# Reading the interface of a glutaredoxin minibinder

The target is glutaredoxin, a small thiol-disulfide redox protein. The site spans helices and loops, with a mix of charged, polar and nonpolar side chains.

Target sequence: MMQKNNQIKNLILDHKITIFIKGTKHKPLCSFSSQAIEIMNKFAIDYYIVNVLEDKKIRHEVKKYSNWPTIPQLYIDGEFIGGTDIIRSLHVEGKLEEMLEKALNS

Starting minibinder, 69 residues: MTIVEKMYVYLLRDPGISSSFIKKFSKKLKKLQKLIKKKKKKFDKKIDELELLLWDMFDHEVDKVRMAQ

Structure prediction before any mutation:
């Protein structure tokens, strides 16, 4: 039985935009987290950041939830979008801004 | 692919990860795969323990390489 008490699911669903990173918004501690945050900050939007270095359980569970082995992990409207490479590709294609605006304005 | 198999693929592609670590990770991954193939509940705890070990090894090594900036 899967009671929906999953901490990861709450972090993802309680916010329109959640990103799991190593570090904080102002002090990313990994090059991939730094690259992802740099892109996200171009949009001057409010998004929820989870620092996986503060909680090994969260770091383990988010990888299990997405079946994706690395951090960062971006979630929009409860859906796993990807890590740094996918965030960058979507940004270059102009798709990331559209997805973020759609999520925040719905 | 399982998440630990995806970790192995990542290790192969990251130039900062030493071949010696990749071999160590691979040996433990093969042990895990053999235990899973046996399909017996008595190995569930060993499987969980080995998977957690591989996850910890992966995170520790990637952090060492990528957070050393």
């Amino acid at each position: 039985m899967m009671q929906k008490n999953n901490q990861i699911k709450n972090l993802i669903l309680d916010h329109k935009i959640t990103i799991f990173i190593k570090g904080t918004k102002h002090k990313p501690l990994c090059s991939f987290s730094s690259q992802a945050i740099e892109i996200m900050n171009k949009f001057a939007i409010d998004y929820y950041i989870v620092n996986v270095l503060e909680d090994k359980k969260i770091r383990h569970e988010v990888k299990k939830y997405s079946n994706w082995p690395t951090i960062p992990q971006l979630y929009i409207d409860g859906e796993f979008i990807g890590g740094t490479d996918i965030i960058r590709s979507l940004h270059v294609e102009g798709k990331l801004e559209e997805m973020l605006e759609k999520a925040l304005n719905s | 692919m399982t998440i630990v198999e995806k970790m192995y693929v990542y290790l192969l592609r990251d130039p900062g990860i030493s071949s010696s670590f990749i071999k160590k990770f691979s040996k433990k991954l093969k042990k895990l795969q053999k235990l899973i193939k046996k399909k017996k509940k008595k190995f569930d705890k060993k499987i969980d323990e080995l998977e957690l070990l591989l996850w910890d090894m992966f995170d520790h090594e990637v952090d060492k390489v990528r957070m050393a900036q």

No experiment stands behind the structures or binding outcomes here; all are computed predictions. Each trial mutates the parent, meaning the best design so far, and mutations carry forward only when the variant outperforms it.

## 1. Ile3→Leu

Binder Ile3, in helix 1, rests against target Lys63, Asn67, Trp68 and Pro69. Can switching to its isomer matter?

The mutation is predicted to be beneficial and joins the parent. Leu3 keeps the same neighbours, while binder Asp56 gains a hydrogen bond to target His60 and binder Trp55 loses contact with target Lys63. Moving the side chain's branch point may let the helices settle differently.

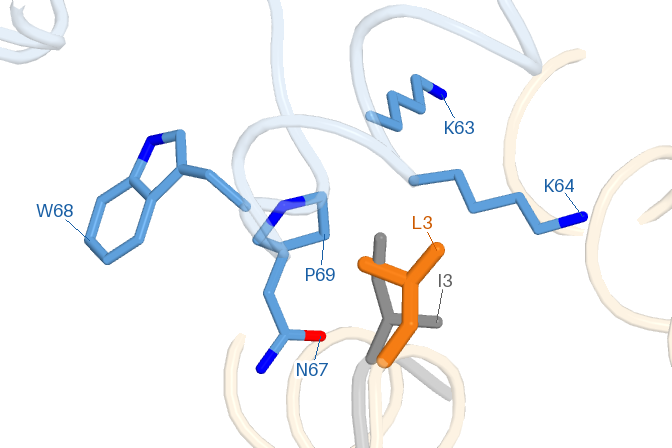
Ile3→Leu, with the old side chain gray, the new one orange, and target Lys63, Lys64, Asn67, Trp68 and Pro69 blue. Each close-up shows one of several predicted models, with close polar atoms joined by dashes; a bond that most other predictions lack is treated as absent in the text.

## 2. Arg13→Asn

Binder Arg13, in helix 1, has no lasting contact with the target. What does removing its charge do?

The change is predicted to be neutral. Asn13 also finds no partner, which probably explains the indifference.

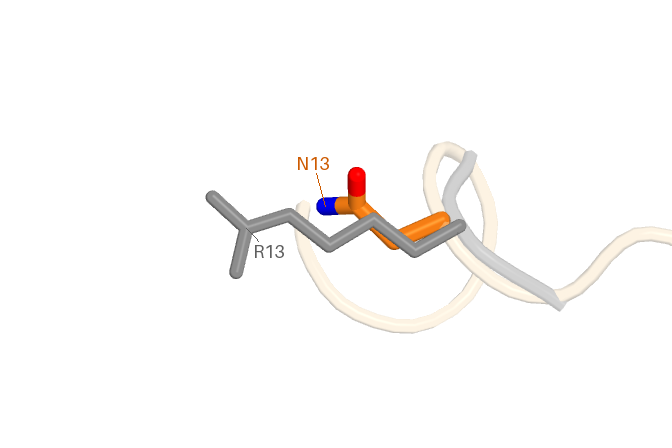
Arg13→Asn, with no target residue near enough to draw.

## 3. Asp63→Asn

Binder Asp63, in helix 3, forms salt bridges with target Lys22 and Arg59. Will a similarly sized amide serve?

The variant underperforms in silico. The binder adopts a different pose, with Asn63 against target Phe32 and Thr70 and hydrogen-bonded to the backbone of target Ile71. These contacts apparently do not repay the lost salt bridges.

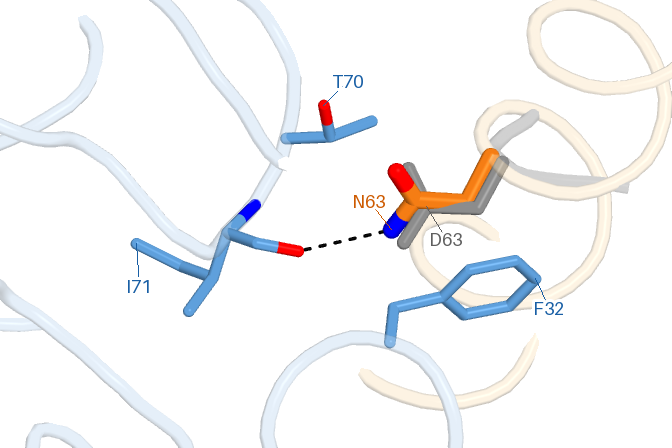
Asp63→Asn, with the old binder laid onto the new pose, beside target Phe32, Thr70 and Ile71.

## 4. Met7→Ile

Binder Met7, in helix 1, lies against target Pro69. Is another hydrophobic residue equivalent?

The modelled interaction gets much weaker, and no reliable pose emerges. Isoleucine, shorter and branched near the backbone, may lack methionine's flexible reach.

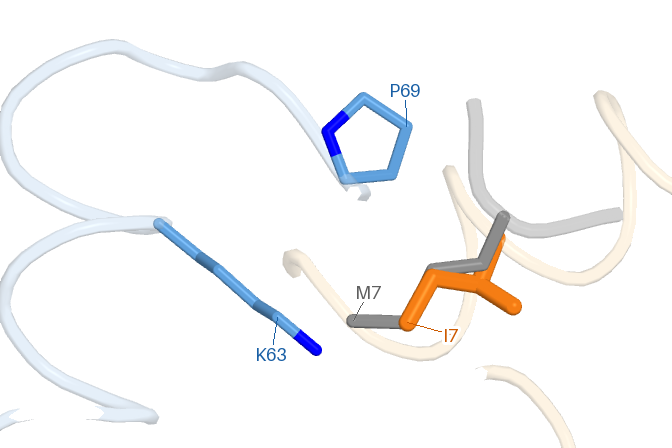
Met7→Ile near target Lys63 and Pro69.

## 5. Asp63→Trp

What if binder Asp63 trades its salt bridges to target Lys22 and Arg59 for a broad aromatic surface?

This is predicted to be strongly deleterious, leaving the binder's placement uncertain. Both replacements tried here remove the negative charge, and tryptophan's bulk probably adds to the cost.

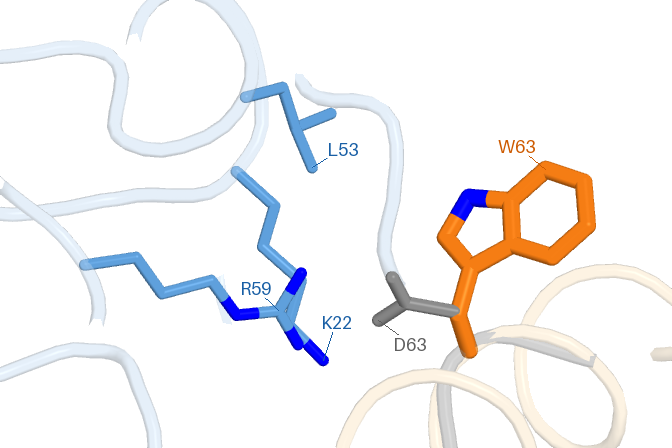
Asp63→Trp overlaid on the parent's pose, with target Lys22, Leu53 and Arg59.

## 6. Leu3→Ala

Binder Leu3 nestles among target Lys63, Asn67, Trp68 and Pro69. Is small, helix-friendly alanine enough?

It underperforms by a wide margin in silico, with no dependable docking. A lone methyl group likely leaves too much of this patch uncovered.

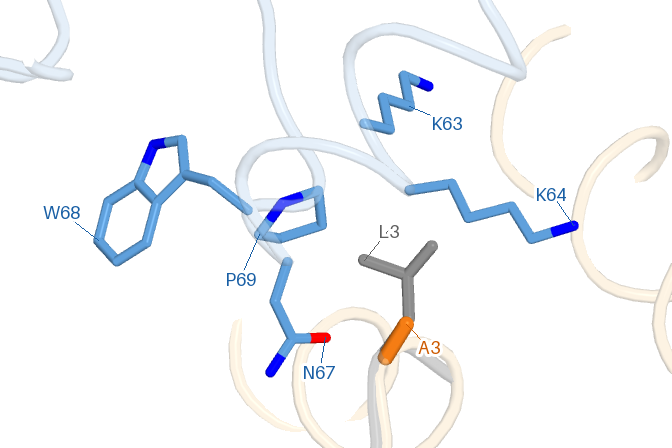
Leu3→Ala on the parent's pose, with target Lys63, Lys64, Asn67, Trp68 and Pro69.

## 7. Leu3→Asp

The patch around binder Leu3 includes the positively charged target Lys63. Would an acid suit it?

The mutation is predicted to be highly deleterious, and the complex is poorly defined. The patch seems to need nonpolar bulk against its rings and lysine's hydrocarbon stem, where a carboxylate would be costly to bury.

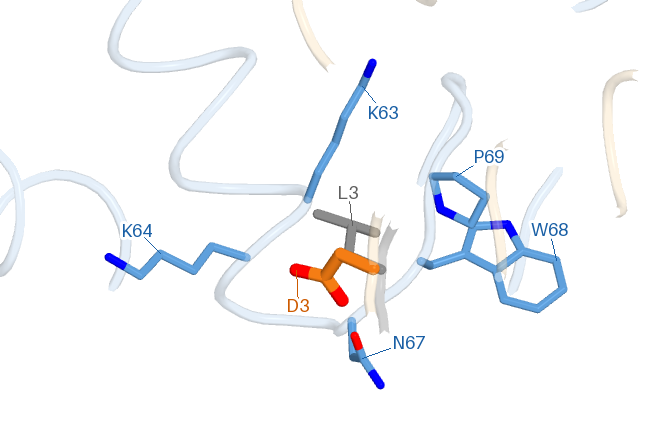
Leu3→Asp on the parent's pose, with target Lys63, Lys64, Asn67, Trp68 and Pro69.

## 8. Asp59→Trp, Met67→Glu, Ala68→Phe

In helix 3, binder Asp59 forms salt bridges with target Arg59 and Lys63, and binder Met67 touches target Leu29 and Cys30. Binder Ala68, in a loop, has no regular partner. How does replacing all three fare?

The modelled interaction becomes far weaker, without a trustworthy pose. Lost charge pairing and lost nonpolar contact are both plausible causes, and this trial cannot separate them.

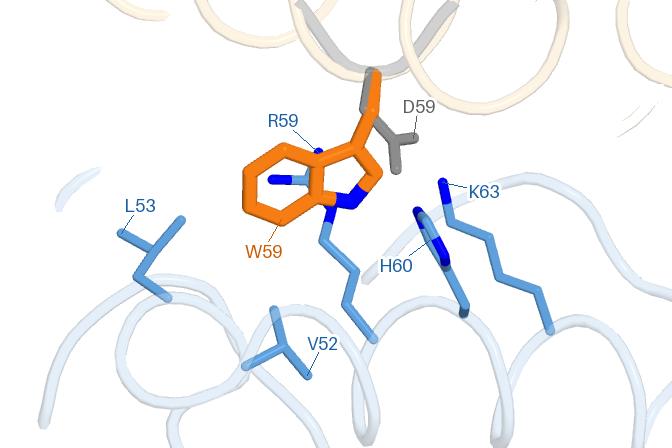
Asp59→Trp on the parent's pose, with target Val52, Leu53, Arg59, His60 and Lys63.

## 9. Asp56→Glu

Binder Asp56, in helix 3, makes a salt bridge to target Lys56 and a hydrogen bond to target His60. Does lengthening the acid matter?

The variant performs about level with the parent in silico. Glu56 holds neither contact, suggesting that these interactions contribute little overall.

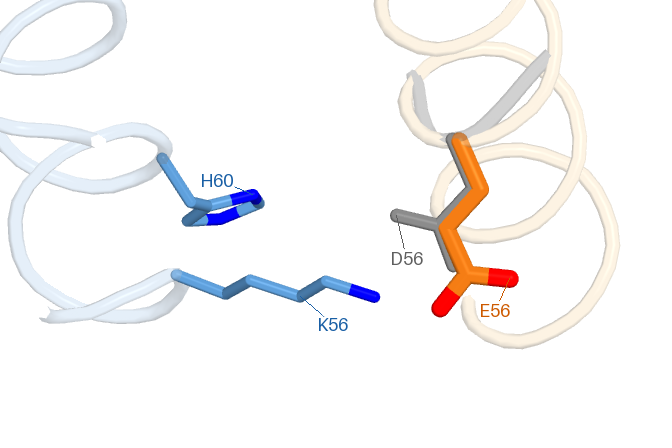
Asp56→Glu beside target Lys56 and His60.

## 10. Asp59→Glu

What about the same extension at binder Asp59, which pairs with target Arg59 and Lys63?

Here it is predicted to be severely deleterious, and the binder cannot be placed reliably. Since the charge is unchanged, the carboxylate's exact position probably matters.

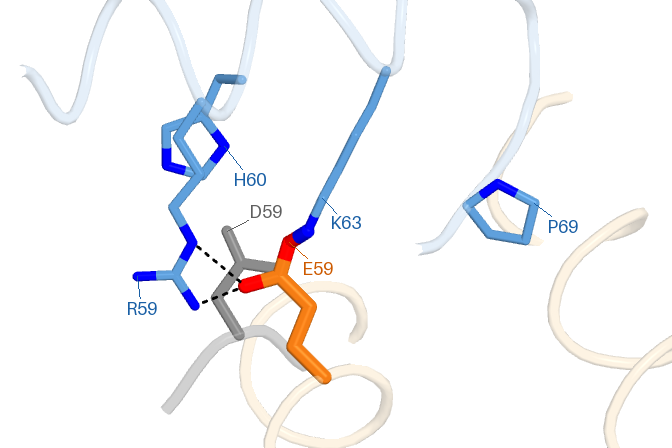
Asp59→Glu among target Arg59, His60, Lys63 and Pro69.

## 11. Lys6→Tyr, Met7→Tyr, Tyr10→Asn

Binder Lys6 touches target Asn67 and Pro69 and hydrogen-bonds to that asparagine's backbone. Binder Met7 and Tyr10 meet target Pro69 and Thr70, respectively. What happens when this face of helix 1 is rebuilt?

The variant greatly underperforms in silico and has no clear binding mode. Crowding around the proline or lost contacts could be responsible, but no single mutation can be blamed.

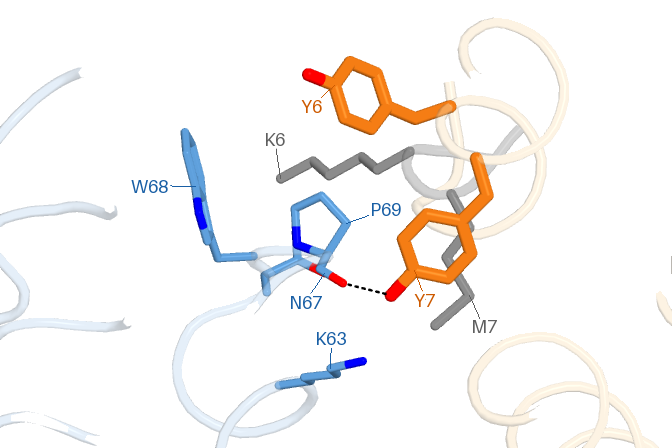
Lys6→Tyr and Met7→Tyr near target Lys63, Asn67, Trp68 and Pro69.

## 12. Lys6→Glu, Phe58→Val, Asp63→Val

Binder Lys6 bonds to the backbone of target Asn67. In helix 3, binder Phe58 covers target Pro69 and Thr70, and binder Asp63 pairs with target Lys22 and Arg59. What do a charge reversal and two valines bring?

Together they make the modelled interaction much weaker and its geometry uncertain. Losing Asp63 fits the earlier results there, though the other mutations may contribute.

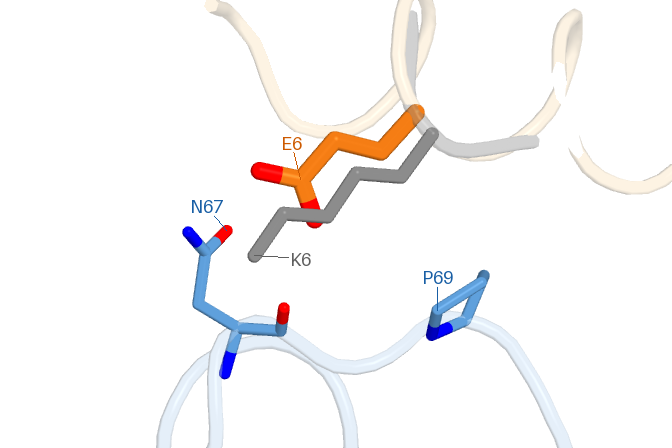
Lys6→Glu on the parent's pose, with target Asn67 and Pro69.

## 13. Arg13→Asn, Leu52→Glu, His60→Glu

Binder Leu52, in helix 3, only grazes target His60, while the binder's own Arg13 and His60 make no persistent contact. Can such peripheral positions shift the result?

The trio outperforms the parent in silico and is carried forward. Glu52 still just brushes target His60, Asn13 and Glu60 stay unpaired, and binder Leu3 gains contact with target Lys64. These contacts explain little; a more negative binder may simply suit this basic site.

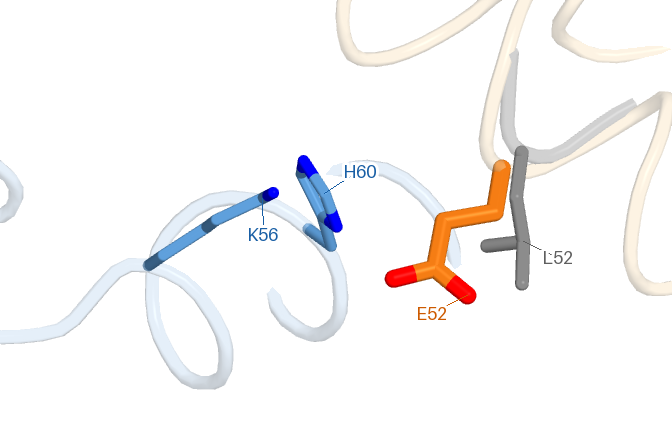
Leu52→Glu near target Lys56 and His60.

## 14. Leu3→Trp, Tyr10→Thr, Asp59→Trp

Binder Leu3 fills the patch by target Trp68, binder Tyr10 leans on target Thr70, and binder Asp59 pairs with target Arg59 and Lys63. How are two large rings and a small threonine received?

The combination is predicted to be strongly deleterious, with no convincing pose. Positions 3 and 59 are already sensitive to single mutations, so either tryptophan is a suspect, though neither is tested alone.

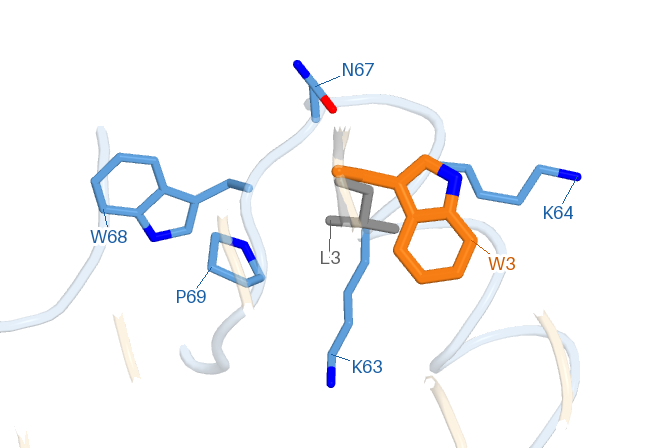
Leu3→Trp on the parent's pose, with target Lys63, Lys64, Asn67, Trp68 and Pro69.

## 15. Trp55→Leu

Binder Trp55, in helix 3, lies across target His60 and Lys64. What follows from shrinking it?

The modelled interaction gets much stronger, and this variant becomes the parent. Leu55 retains contact with target His60. Binder Glu52 now hydrogen-bonds to that histidine and forms a salt bridge with target Lys64, despite nearing the like-charged target Glu61. Removing the bulky ring plausibly lets the binder's glutamate reach these partners.

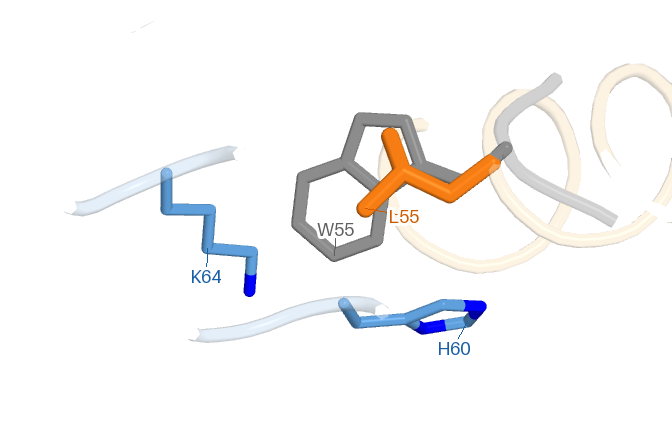
Trp55→Leu beside target His60 and Lys64.

## 16. Ser20→Lys, Asp44→Gln, Val62→Thr

Binder Ser20 in helix 2 and Asp44 in helix 3 lack stable target contacts, and binder Val62 skims target Lys22. Does changing them together matter?

The set is predicted to be neutral and is not kept. Lys20 and Gln44 find no partners, and Thr62 lightly touches target Lys22 and Arg59. Binder Asp59 gains a hydrogen bond to target His60 and binder Met67 meets target Lys22, without evident net benefit.

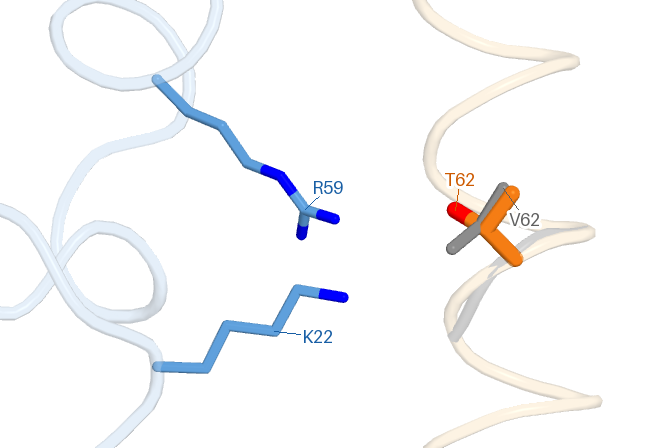
Val62→Thr near target Lys22 and Arg59.

## 17. Val62→Thr

Binder Val62 sits at the interface's edge by target Lys22. What does threonine do on its own?

The modelled interaction is essentially unchanged, so valine stays. Thr62 grazes target Arg59, and the bond from binder Asp59 to target His60 reappears. A similarly shaped residue at the rim probably alters too little to count.

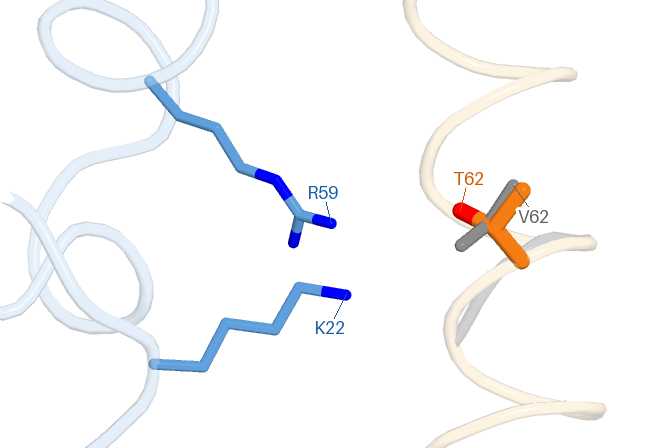
Val62→Thr as a single mutation, with target Lys22 and Arg59.

## 18. Phe58→Leu

Binder Phe58 presses against target Pro69. Can leucine take over from this aromatic residue too?

The variant underperforms heavily in silico, with no well-defined pose. Aromatic faces stack well against proline rings, and leucine likely cannot reproduce that fit.

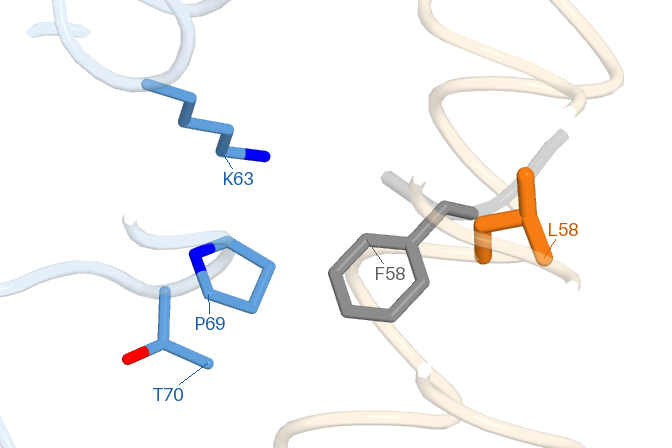
Phe58→Leu near target Lys63, Pro69 and Thr70.

## What the predictions favor

The best design comes from trial 15 and far outperforms the start in silico, with a confidently predicted interface. It carries Ile3→Leu, Arg13→Asn, Leu52→Glu, Trp55→Leu and His60→Glu.

Final sequence: MTLVEKMYVYLLNDPGISSSFIKKFSKKLKKLQKLIKKKKKKFDKKIDELEELLLDMFDEEVDKVRMAQ

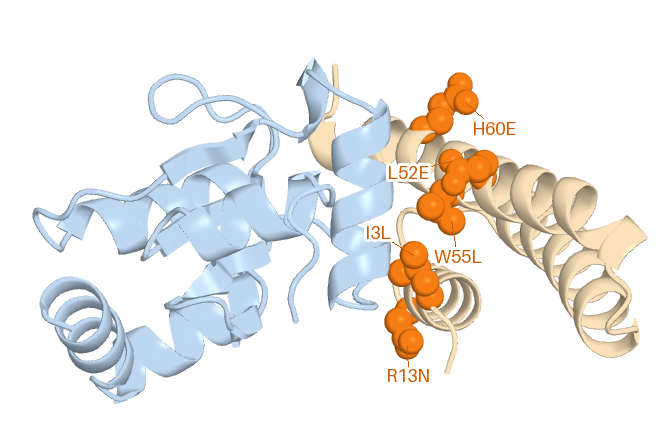
The final complex, with the target pale blue, the binder pale orange and side chains that differ from the start as orange spheres.

Around target Pro69, the predictions favor closely fitted nonpolar side chains: leucine at binder position 3, flexible methionine at 7 and aromatic phenylalanine at 58. Binder Lys6 and Tyr10 touch the same target loop, although neither is tested alone.

Against the target's basic residues, they favor well-placed acids. Binder Asp59 pairs with target Arg59 and Lys63, and binder Asp63 with target Lys22 and Arg59. Binder Glu52 reaches target Lys64 when position 55 holds the smaller leucine.

Binder positions 13, 56 and 62 tolerate the substitutions tried. The changes to avoid, by these predictions, are a small or acidic residue at 3, isoleucine at 7, loss of the ring at 58, a longer side chain at 59 and loss of the charge at 63.